# Fitting a minibinder to the sheet of a YubB ferredoxin-like domain

An exposed β-sheet poses a mixed chemical problem. Its nonpolar side chains lie beside charged and hydroxyl-bearing ones, and a binder that covers them must compensate the polar groups for the water they lose. The target here, a YubB ferredoxin-like domain-containing protein from a Gemmatimonadota bacterium, presents such a surface.

Target sequence: MPNWVTNNVELFHEDQKVIDEVFDMLVDTNGTEPREDHSYEECVTFKKLLPVPEILDKVQSSIRSGPTIVWLDDDGKLRSRPVTDEEAAEIEKTGFPDGYEWRIHHWGCKWDACQSTATKGDRCISLRFDTPWSPPEPFIEALRERWPEVEVTGGYIGDGYEFCGQF

Starting minibinder, 83 residues: NIEEEIKEFSTLSEAVKYLQEKANEQLKKRNVVRYTLKLVSRIINGIKVIFFLYFASDGSIIVLKVYKEDGINYAQLVGVFKQ

The predicted pose of the binder on its target:
Amino acid sequence: MPNWVTNNVELFHEDQKVIDEVFDMLVDTNGTEPREDHSYEECVTFKKLLPVPEILDKVQSSIRSGPTIVWLDDDGKLRSRPVTDEEAAEIEKTGFPDGYEWRIHHWGCKWDACQSTATKGDRCISLRFDTPWSPPEPFIEALRERWPEVEVTGGYIGDGYEFCGQF
Amino acid sequence: NIEEEIKEFSTLSEAVKYLQEKANEQLKKRNVVRYTLKLVSRIINGIKVIFFLYFASDGSIIVLKVYKEDGINYAQLVGVFKQ
């Protein structure tokens, strides 16, 4: 199990249209209805604001075999092959060897948000989600850069209480 | 001031989810739309306690806390105070 970080993010803007836009960028409801308290579960995602380059989602780095392309075939069987020269060039253009390094740099953590709850209220959004090992500080900064007039507050706590901080 | 009983949770994530729910209940009761959240740590009797401070636009401060003792996470709505 990773050392989990629990993150709380509160967003505010006077214009509900801005809040609606932000919510649509941060939350994937998959067409589900909110709970009675207006919350959605398992829904927060970093992928829309900061999409991982497609080639990096396909590649796996291996000490033993070097970079490989990995996919599930139509029957659900796991397949792999070494990258081609063209794929290696495409990977090089991203500046990262794989999606793991790209996510660490851009999201601040190796995985998308986990165990999340999101609530959209009157001109506000409340988010709670876990990330492995580290808070998503680069992601929060990207959020602020995209919507500089949105008030973003909150913070994080490491599972062992070894650290906490503010966004 | 509203004070609630201390609740126990096996994980920090569950405890923090509980605190967020309690804070939202208080904000809704007061029809507060705008607020900010700050986390503040203190060491009290040798235990690190994390306070959640919701600064509401009506001038109230909703205070909650979470701490861990003997492997159990304790969470509590401490109270609602005026600035």

Every structure is predicted, and every binding outcome is inferred from those structures without measurement.

In the starting model, the binder's helix 1 lies across target T6, R128 and D130. A loop meets target F12 and E151, strand 2 runs along target T153 to I157, and strands 3 to 5 gather around target Y161. Each candidate carries mutations in the binder and is compared with its parent, the best design so far, called the incumbent.

## The binder's sheet and its adjoining loop

The R34->M/Y67->T mutant is predicted to bind the target far less avidly than the incumbent. In the binder's loop, R34 rests on target F12 and forms a salt bridge with target E151, while binder Y67, in strand 4, only grazes target Y161. The candidate cannot be placed reliably on the target. Methionine's lack of charge is a plausible cause, although the two mutations are not separated.

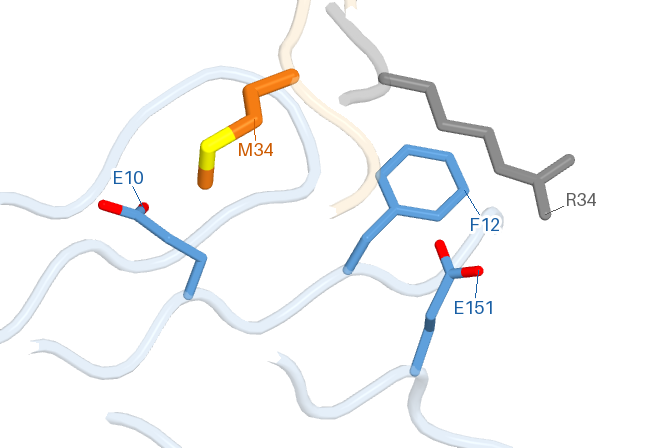
R34->M laid onto the incumbent's pose near target E10, F12 and E151, with the old side chain gray, the new one orange and target residues blue. Each close-up shows one of several predicted models, with close polar atoms joined by dashes; some don't hold up in repeat predictions, and the text doesn't count them.

With I50->G on the binder, predicted binding is sharply down. I50 projects from binder strand 3 into a patch formed by target I157, Y161 and C164. Glycine has no side chain to fill that space and also favors strands poorly. Either defect could explain why no dependable bound arrangement emerges.

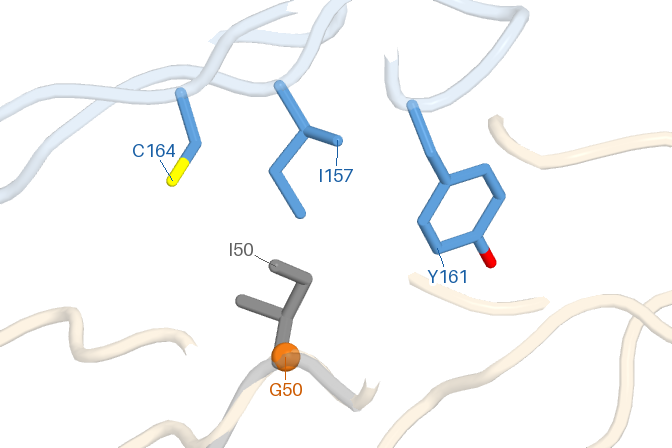
I50->G laid onto the incumbent's pose, with target I157, Y161 and C164.

In this binder, L37->Q/Y67->I greatly reduces predicted binding. Binder L37, in strand 2, lies against target E10 and G154, and its backbone hydrogen-bonds to target T153 and G154. The candidate docks differently: its Q37 meets target Y100, R103 and K110, and its I67 has no lasting partner. Glutamine could make the same backbone bonds as leucine, so the shift may reflect lost nonpolar packing, though position 67 could also contribute.

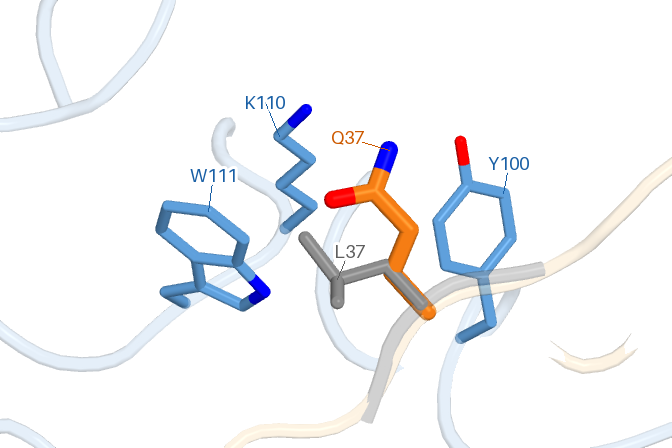
L37->Q, with the old binder laid onto the new pose beside target Y100, K110 and W111.

The Y67->I/K68->M mutant is expected to bind much less avidly than the incumbent. Both positions lie in binder strand 4, where K68 leans on target Y161 and Y67 hardly reaches it. The model finds no convincing placement. Every candidate lacking binder Y67 fares badly, so its ring may support the binder's own fold, but a second mutation confounds each case.

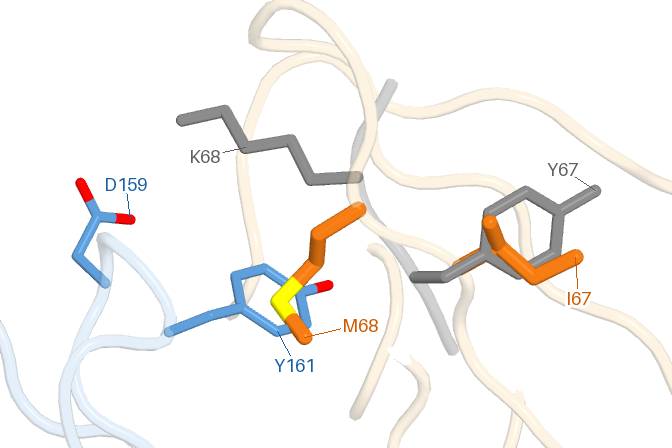
Y67->I/K68->M laid onto the incumbent's pose, with target D159 and Y161.

With T36->K/K48->R on the binder, predicted binding is up, and this candidate becomes the incumbent. In binder strand 2, T36 touches target E151 and T153, whereas K36 touches only T153 and shows no salt bridge. In binder strand 3, R48 keeps lysine's hydrogen bond to the backbone of target Y161 and adds packing against that residue. Arginine's broad, flat end may suit a tyrosine neighbor, but neither mutation can take the credit alone.

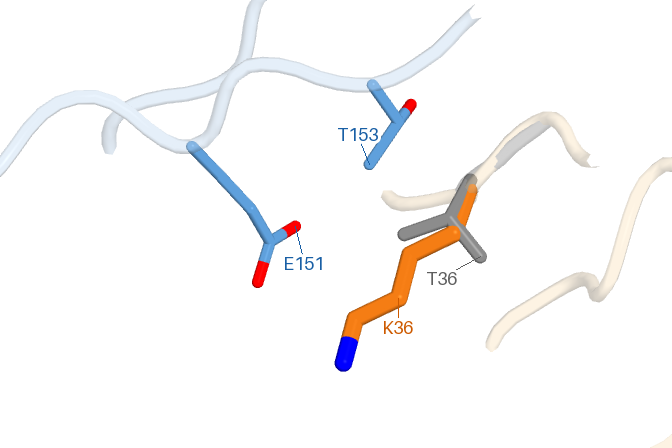
T36->K, with target E151 and T153.

## Helix 1 and the loop before strand 2

In the new incumbent, S10->K/K17->A reduces predicted binding. Binder position 10, in a loop, has no persistent target contact before or after. Binder K17, in helix 1, forms a salt bridge with target E41 while lying near the positive target residues R35 and R128. Alanine still touches R128 and removes the repulsion, but gives up the bridge, which may be worth more.

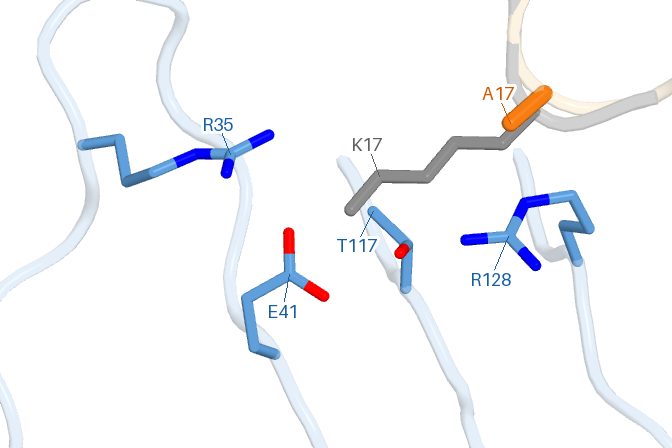
K17->A, with target R35, E41, T117 and R128.

The R34->S mutant is predicted to bind far less avidly than the incumbent. Serine in the binder's loop still touches target F12, but the salt bridge to target E151 is gone. This single mutation isolates the position, and it suggests that touching the ring is insufficient without arginine's reach and charge.

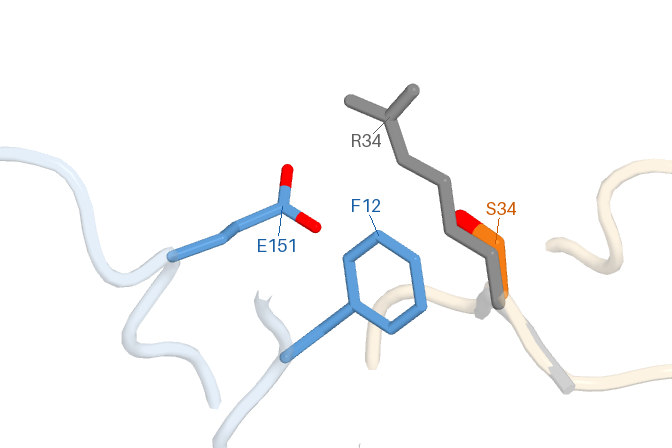
R34->S, with target F12 and E151.

With V16->T on the binder, computed binding is up, and the mutation is carried forward. Valine in helix 1 sits against target T6 and R128. Threonine has nearly the same shape but exchanges a methyl for a hydroxyl. It hydrogen-bonds to target T6, and its backbone bonds to target N8. One turn along, binder Q20 gains hydrogen bonds to target E10 and the backbone of target L127. A small polar group appears to match this polar stretch of sheet better than a hydrocarbon does.

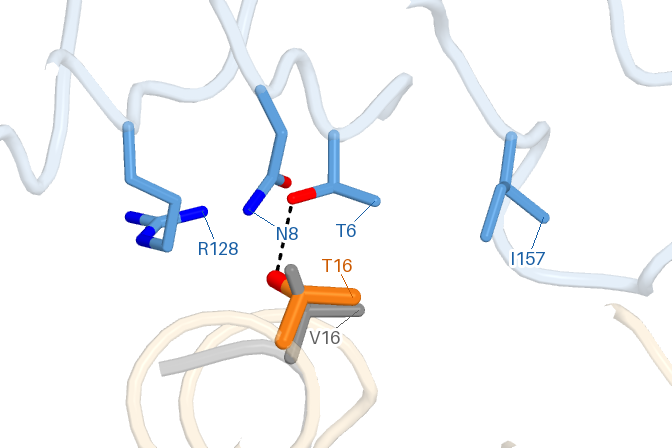
V16->T, with target T6, N8, R128 and I157.

In this binder, R34->E severely reduces expected binding. The loop now offers a carboxylate where arginine pairs with target E151, and no trustworthy complex is obtained. Repulsion is likely, although the serine candidate indicates that losing arginine is already costly.

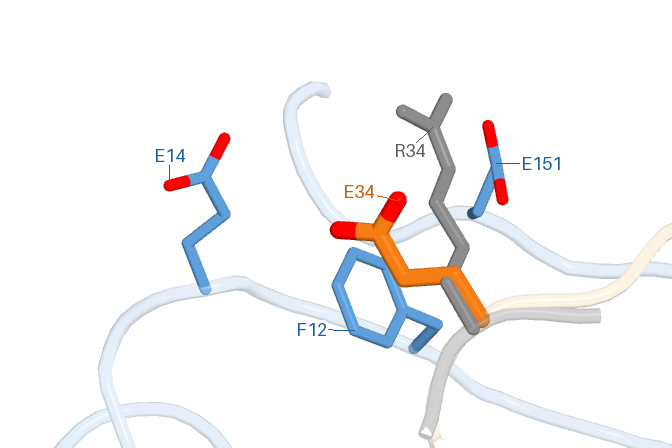
R34->E laid onto the incumbent's pose, with target F12, E14 and E151.

The Q20->H/F52->L mutant is modelled to bind much less avidly than the incumbent. In helix 1, histidine touches target N8 but loses glutamine's hydrogen bonds to target E10 and L127. In strand 3, phenylalanine covers target N8 and I157, whereas the smaller leucine makes no sustained contact. Binder Y35 also loses its bond to target S126. Hydrogen bonding and packing suffer together, so their shares remain unknown.

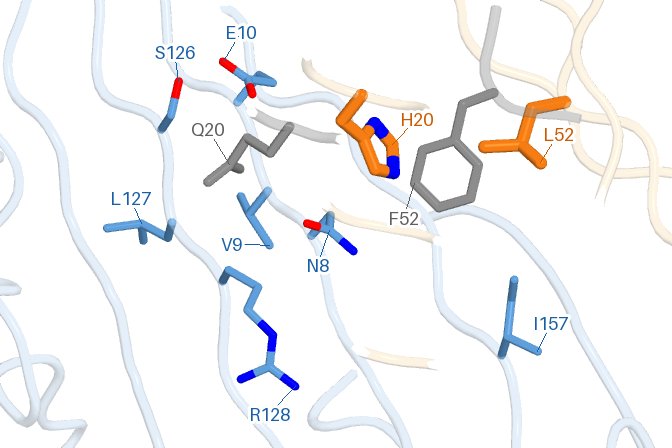
Q20->H/F52->L, with target N8, E10, S126, L127 and I157 among the residues drawn.

With Q20->D on the binder, predicted binding is essentially flat, and the incumbent stays. Aspartate gives up glutamine's hydrogen bonds and puts a negative charge near target E10. However, binder R34 leaves target F12 and gains a salt bridge with target E10 and a hydrogen bond to target S126, which may compensate. Glutamine is therefore replaceable, so the preceding loss may owe more to histidine's bulk or to the removal of binder F52.

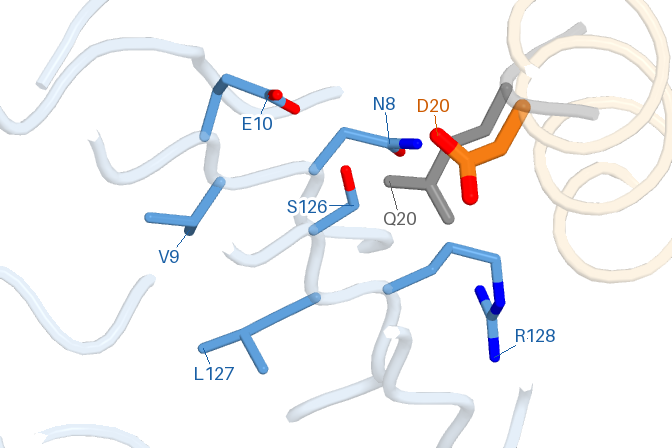
Q20->D, with target N8, V9, E10, S126, L127 and R128.

In this binder, R34->Q/L39->I greatly reduces predicted binding. Neutral glutamine cannot reproduce the loop's salt bridge to target E151. Binder L39, in strand 2, fits against target G155 and I157 and bonds through its backbone to target Q166; isoleucine branches earlier and might fit differently. The candidate's position is too uncertain to tell, but losing binder R34 could suffice.

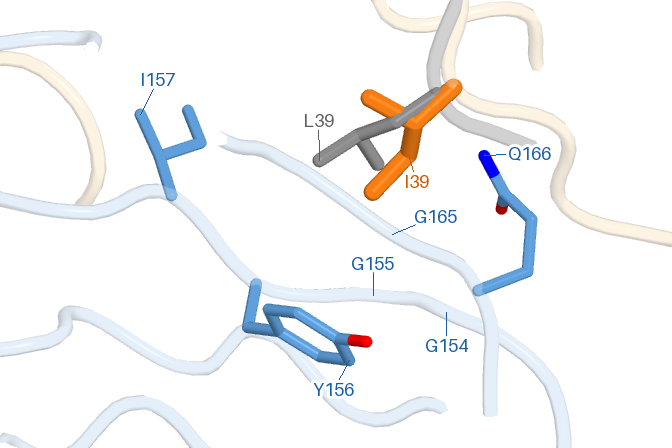
L39->I laid onto the incumbent's pose, with target G154 to I157, G165 and Q166.

## The helix face and the contacts near target Y161

The T16->S/R48->K mutant is expected to bind about as well as the incumbent, which is retained. Serine in helix 1 preserves the hydrogen bonds to target T6 and N8 and adds one to target R128, consistent with the hydroxyl being the useful feature. Lysine in strand 3 here both bonds to and lies against target Y161, as arginine does. Both exchanges seem tolerated, although opposing effects could cancel.

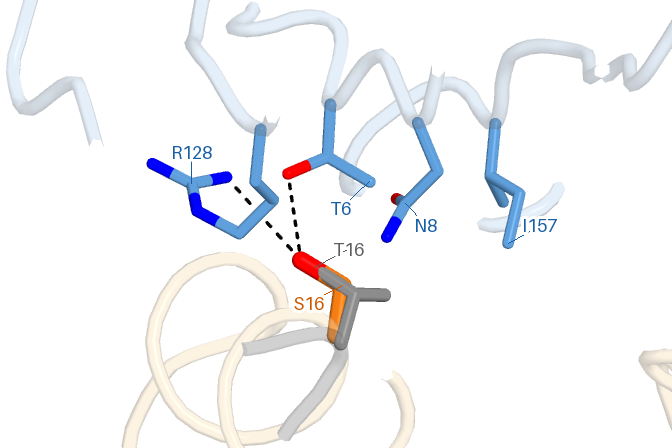
T16->S, with target T6, N8, R128 and I157.

With E21->R/N24->R on the binder, predicted binding is up, giving a new incumbent. Both positions lie in helix 1. Binder E21 sits near the like charge of target D37, and arginine removes that repulsion while scarcely touching the aspartate. Binder N24 only brushes target S126, whereas the longer R24 hydrogen-bonds to it and lies against target T119. Nearby bonds shift: binder T16 gains target R128 and loses target N8, and binder Q20 loses target E10. Charge relief, added reach or both may account for the gain.

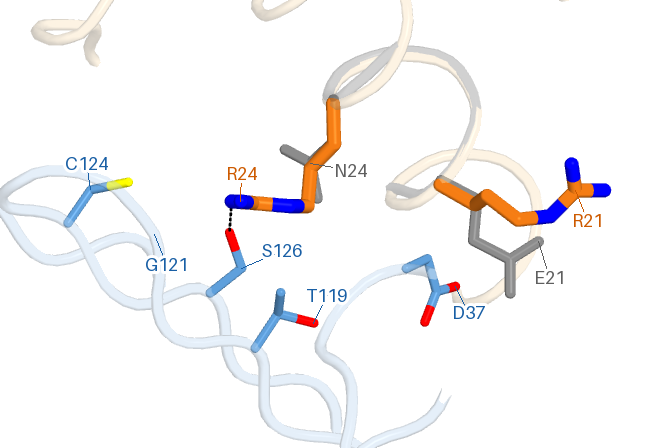
E21->R/N24->R, with target D37, T119, G121, C124 and S126.

In this binder, Y54->H/N73->F reduces computed binding. Binder Y54, in strand 3, hydrogen-bonds to target E10, while the shorter histidine holds no regular contact. Binder N73, in strand 5, hydrogen-bonds to target Y161, and phenylalanine substitutes packing. Binder V66 gains a backbone bond to the same tyrosine, but the binder loses packing at target C124, D159 and C164. The new contacts apparently do not repay those lost.

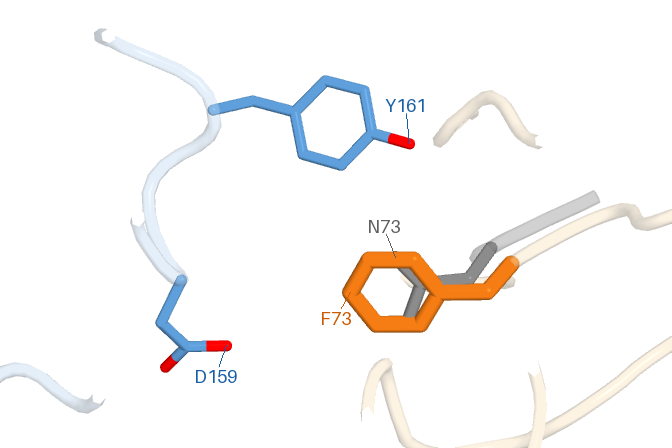
N73->F, with target D159 and Y161.

The S41->A mutant is predicted to bind much as the incumbent does, and it is not kept. Serine in binder strand 2 rests against target C164, which alanine only skims. The hydroxyl makes no hydrogen bond to the target, which may explain why its removal matters little.

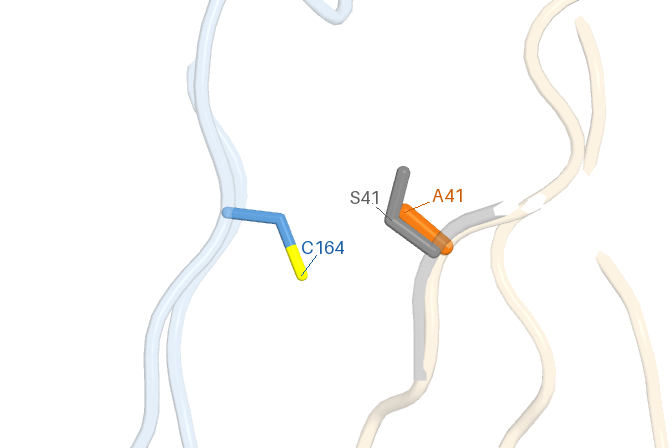
S41->A, with target C164.

## The assembled interface

The best design carries V16->T/E21->R/N24->R/T36->K/K48->R. It is predicted to bind far better than the starting design, and its interface is modelled with confidence.

Final sequence: NIEEEIKEFSTLSEATKYLQRKAREQLKKRNVVRYKLKLVSRIINGIRVIFFLYFASDGSIIVLKVYKEDGINYAQLVGVFKQ

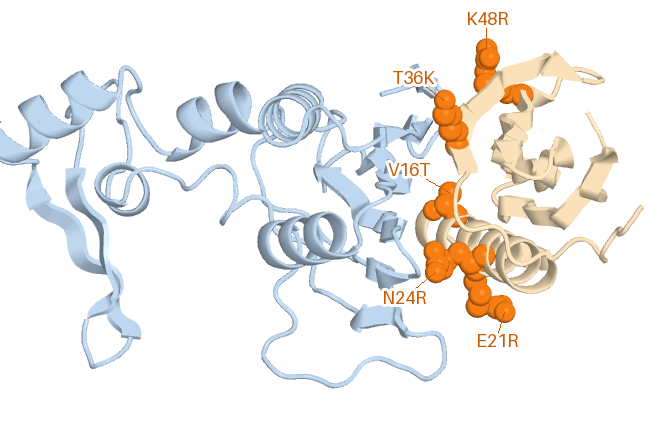
The final complex, with the target pale blue, the binder pale orange and side chains that differ from the start as orange spheres.

## What the target asks of a binder

The predictions favor nonpolar packing at target I157, Y161 and C164. Binder I50 has the most direct support, with L12, L39 and F52 sharing the patch and L37 holding strand 2 against target G154. They also strongly favor arginine at binder position 34, within reach of target E151.

Along helix 1, the preference is for a small hydroxyl-bearing residue at binder position 16, facing target T6. Paired mutations give less specific support to lysine at binder position 17, arginines at 21 and 24, long basic side chains at 36 and 48, and the hydrogen-bonding Y54 and N73. Binder position 20 accepts glutamine or aspartate, and position 41 accepts serine or alanine.

The predictions disfavor neutralizing or reversing the charge of binder R34 and stripping the side chain from binder I50. With less certainty, they also argue against an acidic residue near target D37, a polar replacement for binder L37, a smaller one for binder F52, and changes to binder Y67 and K68.